Researcher: The site on this target, an alkyl hydroperoxide reductase subunit C/thiol specific antioxidant domain-containing protein from Deinococcus soli, mixes nonpolar helical surface with charged side chains. How does a binder cover one while accommodating the other?

The target sequence is: MTTDRIATEIGLATRQVLIYSPWLKNKNVADAVRVAVAERGIRVYILSPQESIWDKASYFGSLALAGARLYTGTIDKGLISNPFLVIDNNRAIIGRQIGLSPNVYDPMLTRLSTNPAEVKRLVTWYAAALNKTNPIDMSAVVARMILDQRK

The starting minibinder, 94 residues long, is: MNLKEFLKKIKDEKEALKTLKEILKEIENESKKEQKKYMKELFGNIPGLGDKDDKGGMLTVFEEGVKRLRKNAKTESEKEALEILEEIVERLSN

Co-folded model of the target and the binder:
Amino acid sequence: MTTDRIATEIGLATRQVLIYSPWLKNKNVADAVRVAVAERGIRVYILSPQESIWDKASYFGSLALAGARLYTGTIDKGLISNPFLVIDNNRAIIGRQIGLSPNVYDPMLTRLSTNPAEVKRLVTWYAAALNKTNPIDMSAVVARMILDQRK
Amino acid sequence: MNLKEFLKKIKDEKEALKTLKEILKEIENESKKEQKKYMKELFGNIPGLGDKDDKGGMLTVFEEGVKRLRKNAKTESEKEALEILEEIVERLSN
């Protein structure tokens, strides 16, 4: 799946988007997420490992400001080996293309799944991970936006 | 004003918020054009904030943050963030 197709799928969300990724560096995907949460009222959750959530090239900070709900901490991946997003609890996009910059192309390893058992496993994992991680305070978001400008 | 000198003082998140408040106070009496220029210098390289146009641009995203916090701010930390965001939006307006 290309990043344009990922952005299109996010644009079709009607209720909720769950995002698990170390970062989000693609503008088209990030813009689709921002429009979903800020303009269409979609509930958007972003779960990212503590060591990567503030990557300077990532759109996570501005998405949090726009209304996305950021969670971080030490994440026990278990059998989860790839980034994924779940749309409306009925379909999932699985693979690295979700968070990669436009200069990195991995369409062979990024796929759409509508398999109910697979989607349910991802949703169940995500809910458990949210319970074991911490939401990011908005003051931390604001502070973090300026920390990387101190050079 | 030399933003680089202000930014060099920042060691952690607490100092970042304090420094941002100091910057906003330092520029409050400058022209709107200069205040907007400083906001673009501070935030223009951050993905999703530094876009050229207002579609997903700096003012729009900060306005969204203000709207969200106005609706939901309950803790002192959230109220502080709201005050900062409201001042940023004011500097970017016009």

Modeller: Every structure and binding effect here comes from computation rather than measurement. Each candidate mutates the template, meaning the best binder so far, and is compared with it.

Researcher: The first candidate combines Gly56Met and Leu69Asp. The binder's loop residue Gly56 grazes target Arg34, while its helix 4 Leu69 rests against target Met138.

Modeller: Predicted binding is greatly reduced, and no reliable pose emerges. A carboxylate probably suits the methionine poorly, though losing the flexible glycine could also contribute.

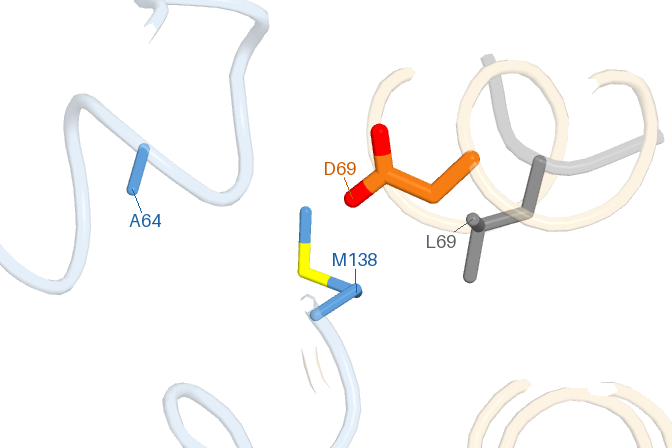
Leu69Asp is overlaid on the template's pose near target Ala64 and Met138, with the old side chain gray, the new one orange and target residues blue. Each close-up shows one of several predicted models, with close polar atoms joined by dashes; some don't hold up in repeat predictions, and the text doesn't count them.

Researcher: What about Asp12Ile? This binder loop aspartate only brushes target Leu147.

Modeller: It is computed to be unfavorable. Ile12 packs against that leucine, but the backbone hydrogen bond from binder Ile10 to target Arg150 disappears, as does binder Glu64's salt bridge with target Arg34. The added packing apparently cannot compensate.

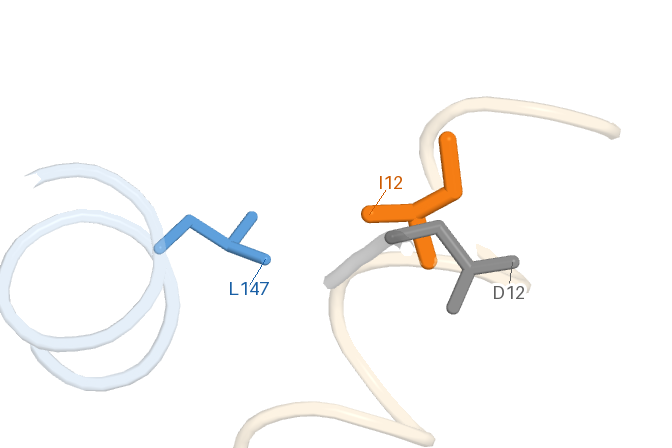
Asp12Ile is shown beside target Leu147.

Researcher: And Asp12Tyr, putting a ring by the same leucine?

Modeller: Predicted binding is reduced. Tyr12 lies against target Leu147, but binder Ile10 again loses its hydrogen bond, and binder Ser77 loses one to target Asp137. The replacement may disturb the loop's shape.

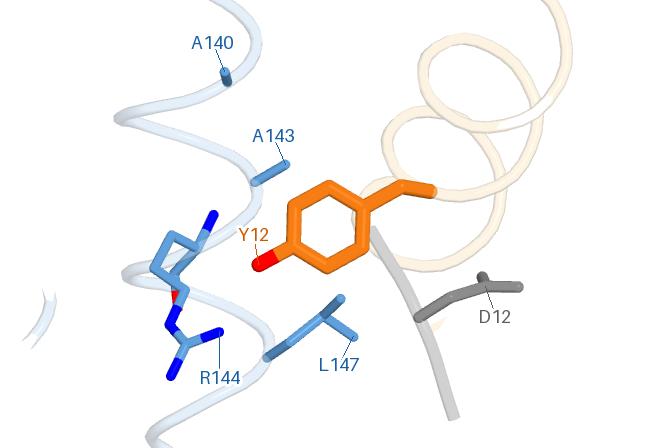
Asp12Tyr is shown near target Ala143, Arg144 and Leu147, with the old binder overlaid on the new pose.

Researcher: Next is Glu13Trp, in binder helix 2, where the glutamate touches target Ala143.

Modeller: This is computed to be strongly unfavorable. Trp13 keeps that contact, while the distant Glu64 salt bridge to target Arg34 breaks. An acid may suit the neighborhood of target Arg144 better than a bulky ring.

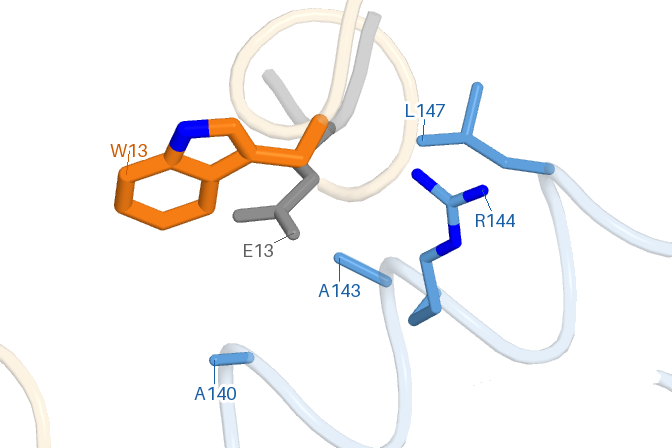
Glu13Trp is shown among target Ala140, Ala143, Arg144 and Leu147.

Researcher: How does Glu78Ile fare? That binder helix 5 glutamate has no lasting target contact.

Modeller: Predicted binding falls sharply, leaving no dependable pose. The contacts don't explain it, although beta-branched isoleucine can be awkward in a helix.

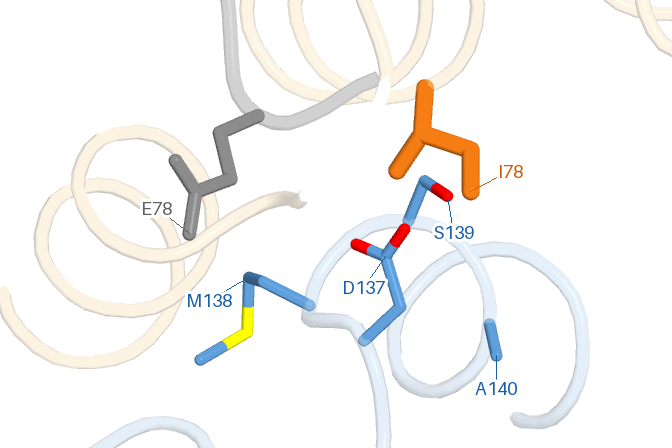
Glu78Ile is overlaid on the template's pose near target Asp137, Met138 and Ser139.

Researcher: Take Leu7Gln with Glu78Lys. In binder helix 1, Leu7 leans on target Gln149 and Arg150; Glu78 has no regular partner.

Modeller: The pair is computed to be unfavorable. Gln7 hydrogen-bonds to the backbone of target Gln149, and Lys78 finds no partner either. A polar bond may be a poor trade for leucine's packing, but the two effects can't be separated.

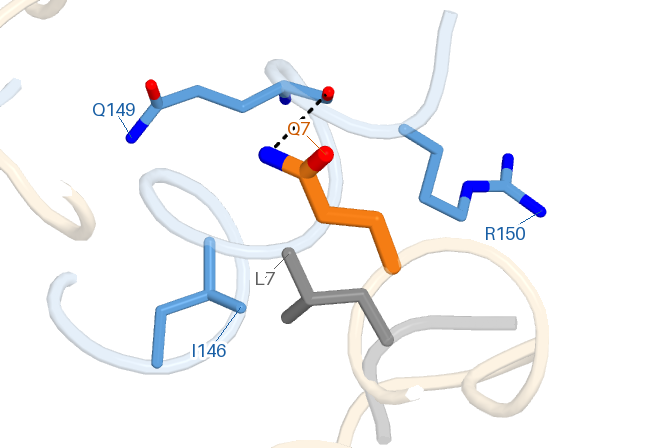
Leu7Gln is shown with target Ile146, Gln149 and Arg150.

Researcher: Does Asp12Glu, keeping the charge at the edge of target Leu147, make a difference?

Modeller: It reduces predicted binding. Glu12 still just skims the leucine, while binder Ser77 loses its hydrogen bonds and Ile10 its bond to target Arg150. Every replacement tried here costs that Ile10 bond, suggesting that aspartate's particular geometry supports the loop.

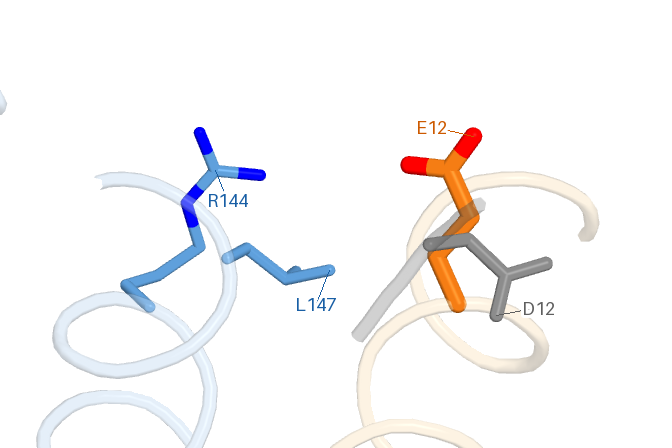
Asp12Glu is shown near target Arg144 and Leu147.

Researcher: Now Glu41Leu and Gly56Pro. Glu41, in binder helix 3, lightly touches target Gln149, as Gly56 does target Arg34.

Modeller: Together they are computed to be very unfavorable. Neither new residue holds a contact, and the binder shifts, losing Leu49's packing on target Met145 and the Ser77 hydrogen bonds. Proline may distort the loop, though Leu41 could share the blame.

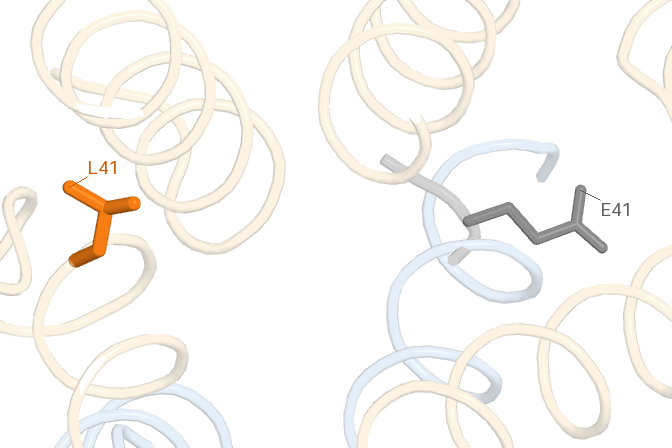
Glu41Leu is shown with the old binder overlaid on the new pose and no target residue close enough to draw.

Researcher: What of Leu42Gln plus Ser77His? Binder Leu42 sits against target Ile146, and Ser77 hydrogen-bonds to target Asp137 and Ser139.

Modeller: There is a large reduction in predicted binding, with no trustworthy pose. Glutamine makes a nonpolar contact polar, and histidine may be too big for serine's bonding geometry. Either could be responsible.

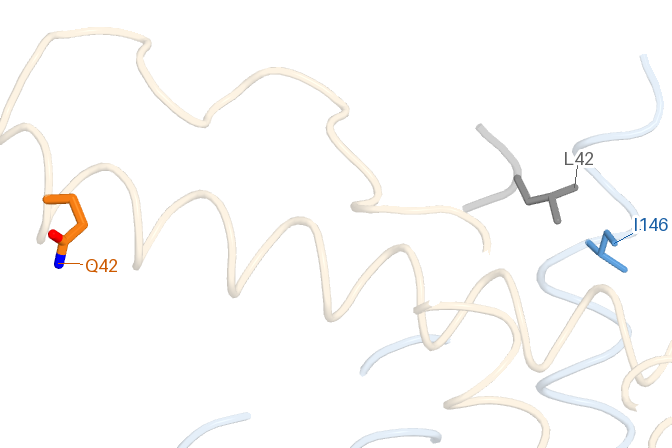
Leu42Gln is overlaid on the template's pose beside target Ile146.

Researcher: Then comes Gly65Ala, in binder helix 4. The glycine makes a backbone-to-backbone hydrogen bond with target Leu65.

Modeller: Predicted binding is improved, and this becomes the template. The new methyl packs against that leucine, and binder Arg68 gains a hydrogen bond to the leucine's backbone. Closer packing and alanine's preference for helices plausibly outweigh losing the Glu64 salt bridge to target Arg34.

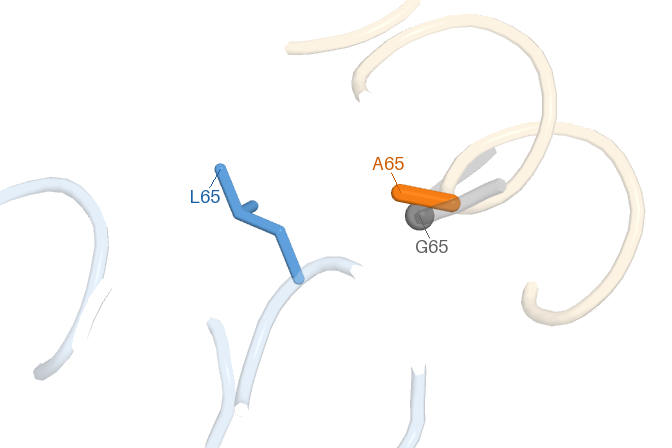
Gly65Ala is shown beside target Leu65.

Researcher: On that template, what does Phe6Lys do? This binder helix 1 phenylalanine makes no persistent target contact.

Modeller: It is computed to be favorable and is carried forward. Lys6 also stays off the target, while binder Ile10 gains packing on target Leu147 and binder Leu17 loses it on target Ser139. Any benefit seems indirect, and the contacts leave it unexplained.

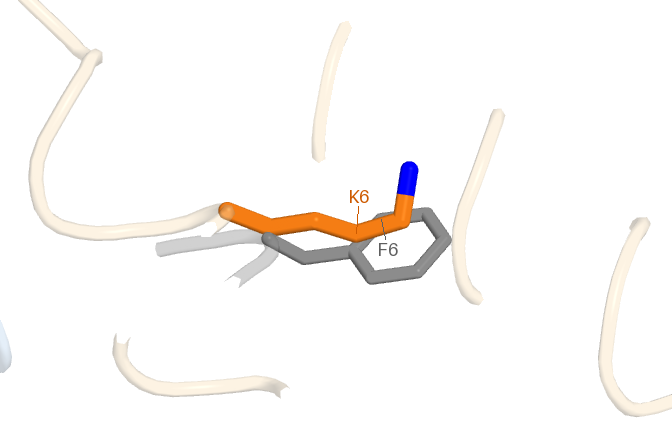
Phe6Lys is shown with no target residue near enough to draw.

Researcher: Consider Leu7Trp with Leu20Asn. Binder Leu7 now contacts target Arg150, and Leu20, in helix 2, contacts target Ile146.

Modeller: Predicted binding is much reduced, and the pose becomes uncertain. Asparagine probably removes useful nonpolar cover from the isoleucine, while tryptophan may crowd the end of that target helix. Neither is tested alone.

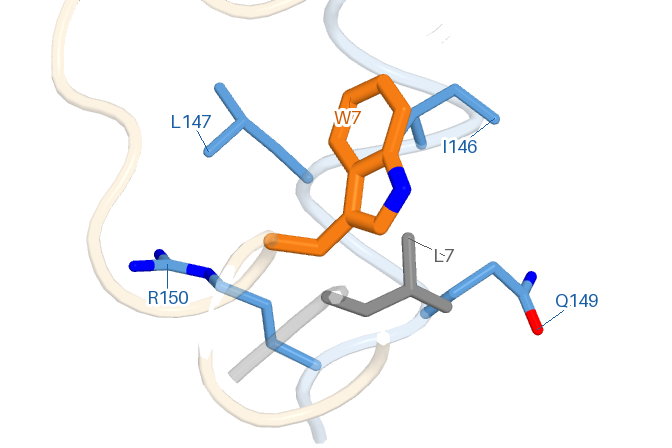
Leu7Trp is overlaid on the template's pose near target Ile146, Gln149 and Arg150.

Researcher: And Val61Ile, where the binder's helix 4 valine meets target Leu65?

Modeller: Predicted binding is essentially unchanged, so the template stays. Ile61 touches the same leucine, and its extra carbon apparently finds little more to cover.

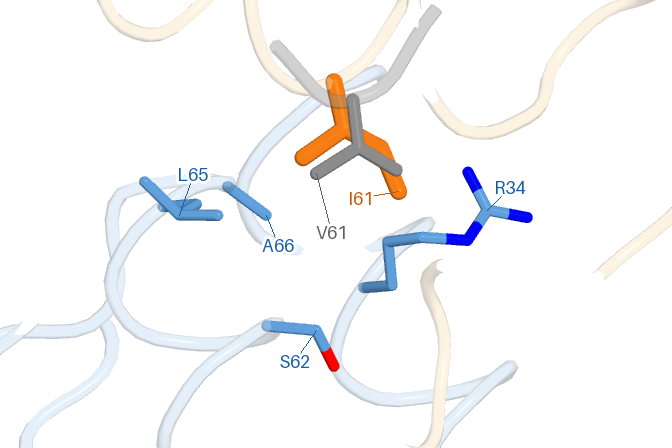
Val61Ile is shown among target Arg34, Ser62, Leu65 and Ala66.

Researcher: What about Glu13Tyr and Phe62Gln? In this template, binder Glu13 touches target Ala143 and forms a salt bridge with target Arg144. Binder Phe62 spans target Leu65 and Met145.

Modeller: The combination is computed to be highly unfavorable, with no credible pose. It removes both a charge partner for the arginine and a ring linking nonpolar surfaces. Either loss might suffice, and the tryptophan result already suggests that position 13 takes aromatics poorly.

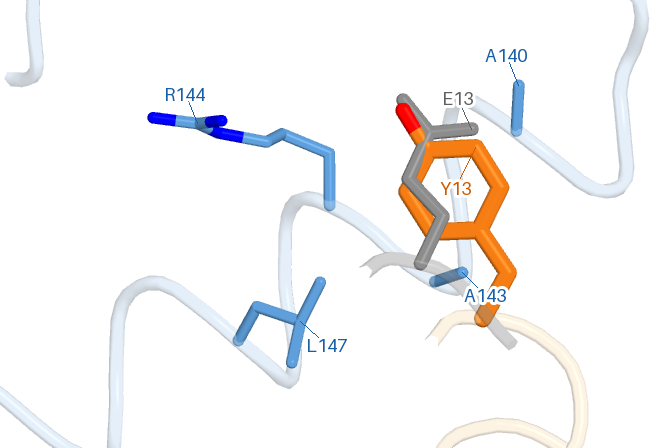
Glu13Tyr is shown near target Ala140, Ala143, Arg144 and Leu147.

Researcher: How about Arg68Tyr with Glu78Asp? In binder helix 4, Arg68 hydrogen-bonds to the backbone of target Leu65 and Ala66, and lies against target Ala66 and Gly67. Glu78 still lacks a steady contact.

Modeller: Predicted binding is improved, and both mutations are kept. Tyr68 packs on target Gly67 and Met138, while Asp78 sits near the like charge of target Asp137. Binder Leu49 and Val61 gain packing on target Met145 and Ser62 respectively, though binder Phe62 leaves that methionine. A ring lying across glycine and methionine is a plausible source of the gain, but neither mutation is isolated.

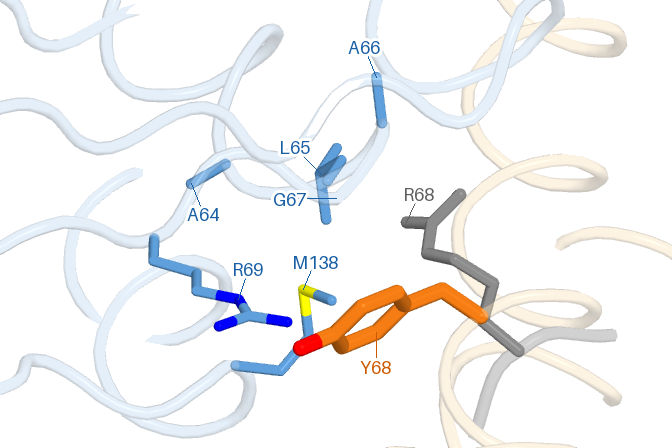
Arg68Tyr is shown with target Leu65, Ala66, Gly67 and Met138.

Researcher: Which design is best overall?

Modeller: The one carrying Phe6Lys, Gly65Ala, Arg68Tyr and Glu78Asp. Its predicted binding is greatly improved over the start, and its modelled interface is confident.

Its sequence is: MNLKEKLKKIKDEKEALKTLKEILKEIENESKKEQKKYMKELFGNIPGLGDKDDKGGMLTVFEEAVKYLRKNAKTESDKEALEILEEIVERLSN

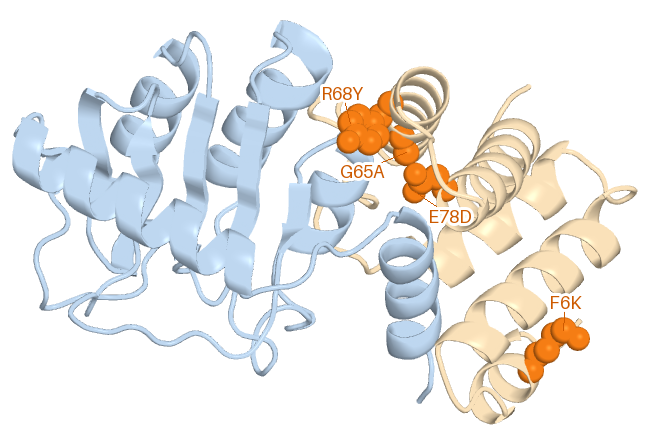
The final complex shows the target in pale blue, the binder in pale orange and the changed side chains as orange spheres.

Researcher: So what does this target want from a binder?

Modeller: The predictions favor nonpolar cover along the target helix from Met138 to Leu147, supplied by binder Ala16, Leu17, Leu20, Phe43, Ile46, Leu49, Leu69, Ala81 and Leu85. Around target Leu65, they favor alanine at binder position 65, supported by Phe62 and either valine or isoleucine at 61. Tyr68, alongside Asp78, extends the cover toward target Met138.

They also favor keeping the binder's polar anchors: Ser77 with target Asp137 and Ser139, Glu64 with target Arg34 in the final model, and the backbones of Ile10 and Pro47 with target Arg150 and Ser62 respectively. Away from the interface, lysine is preferred to phenylalanine at binder position 6.

In the binder, they argue against replacing Asp12, or placing aromatics at 13 or isoleucine at 78. More tentatively, since these mutations come in pairs, they discourage replacing Gly56 or putting polar residues at 7, 20, 42, 62 and 69.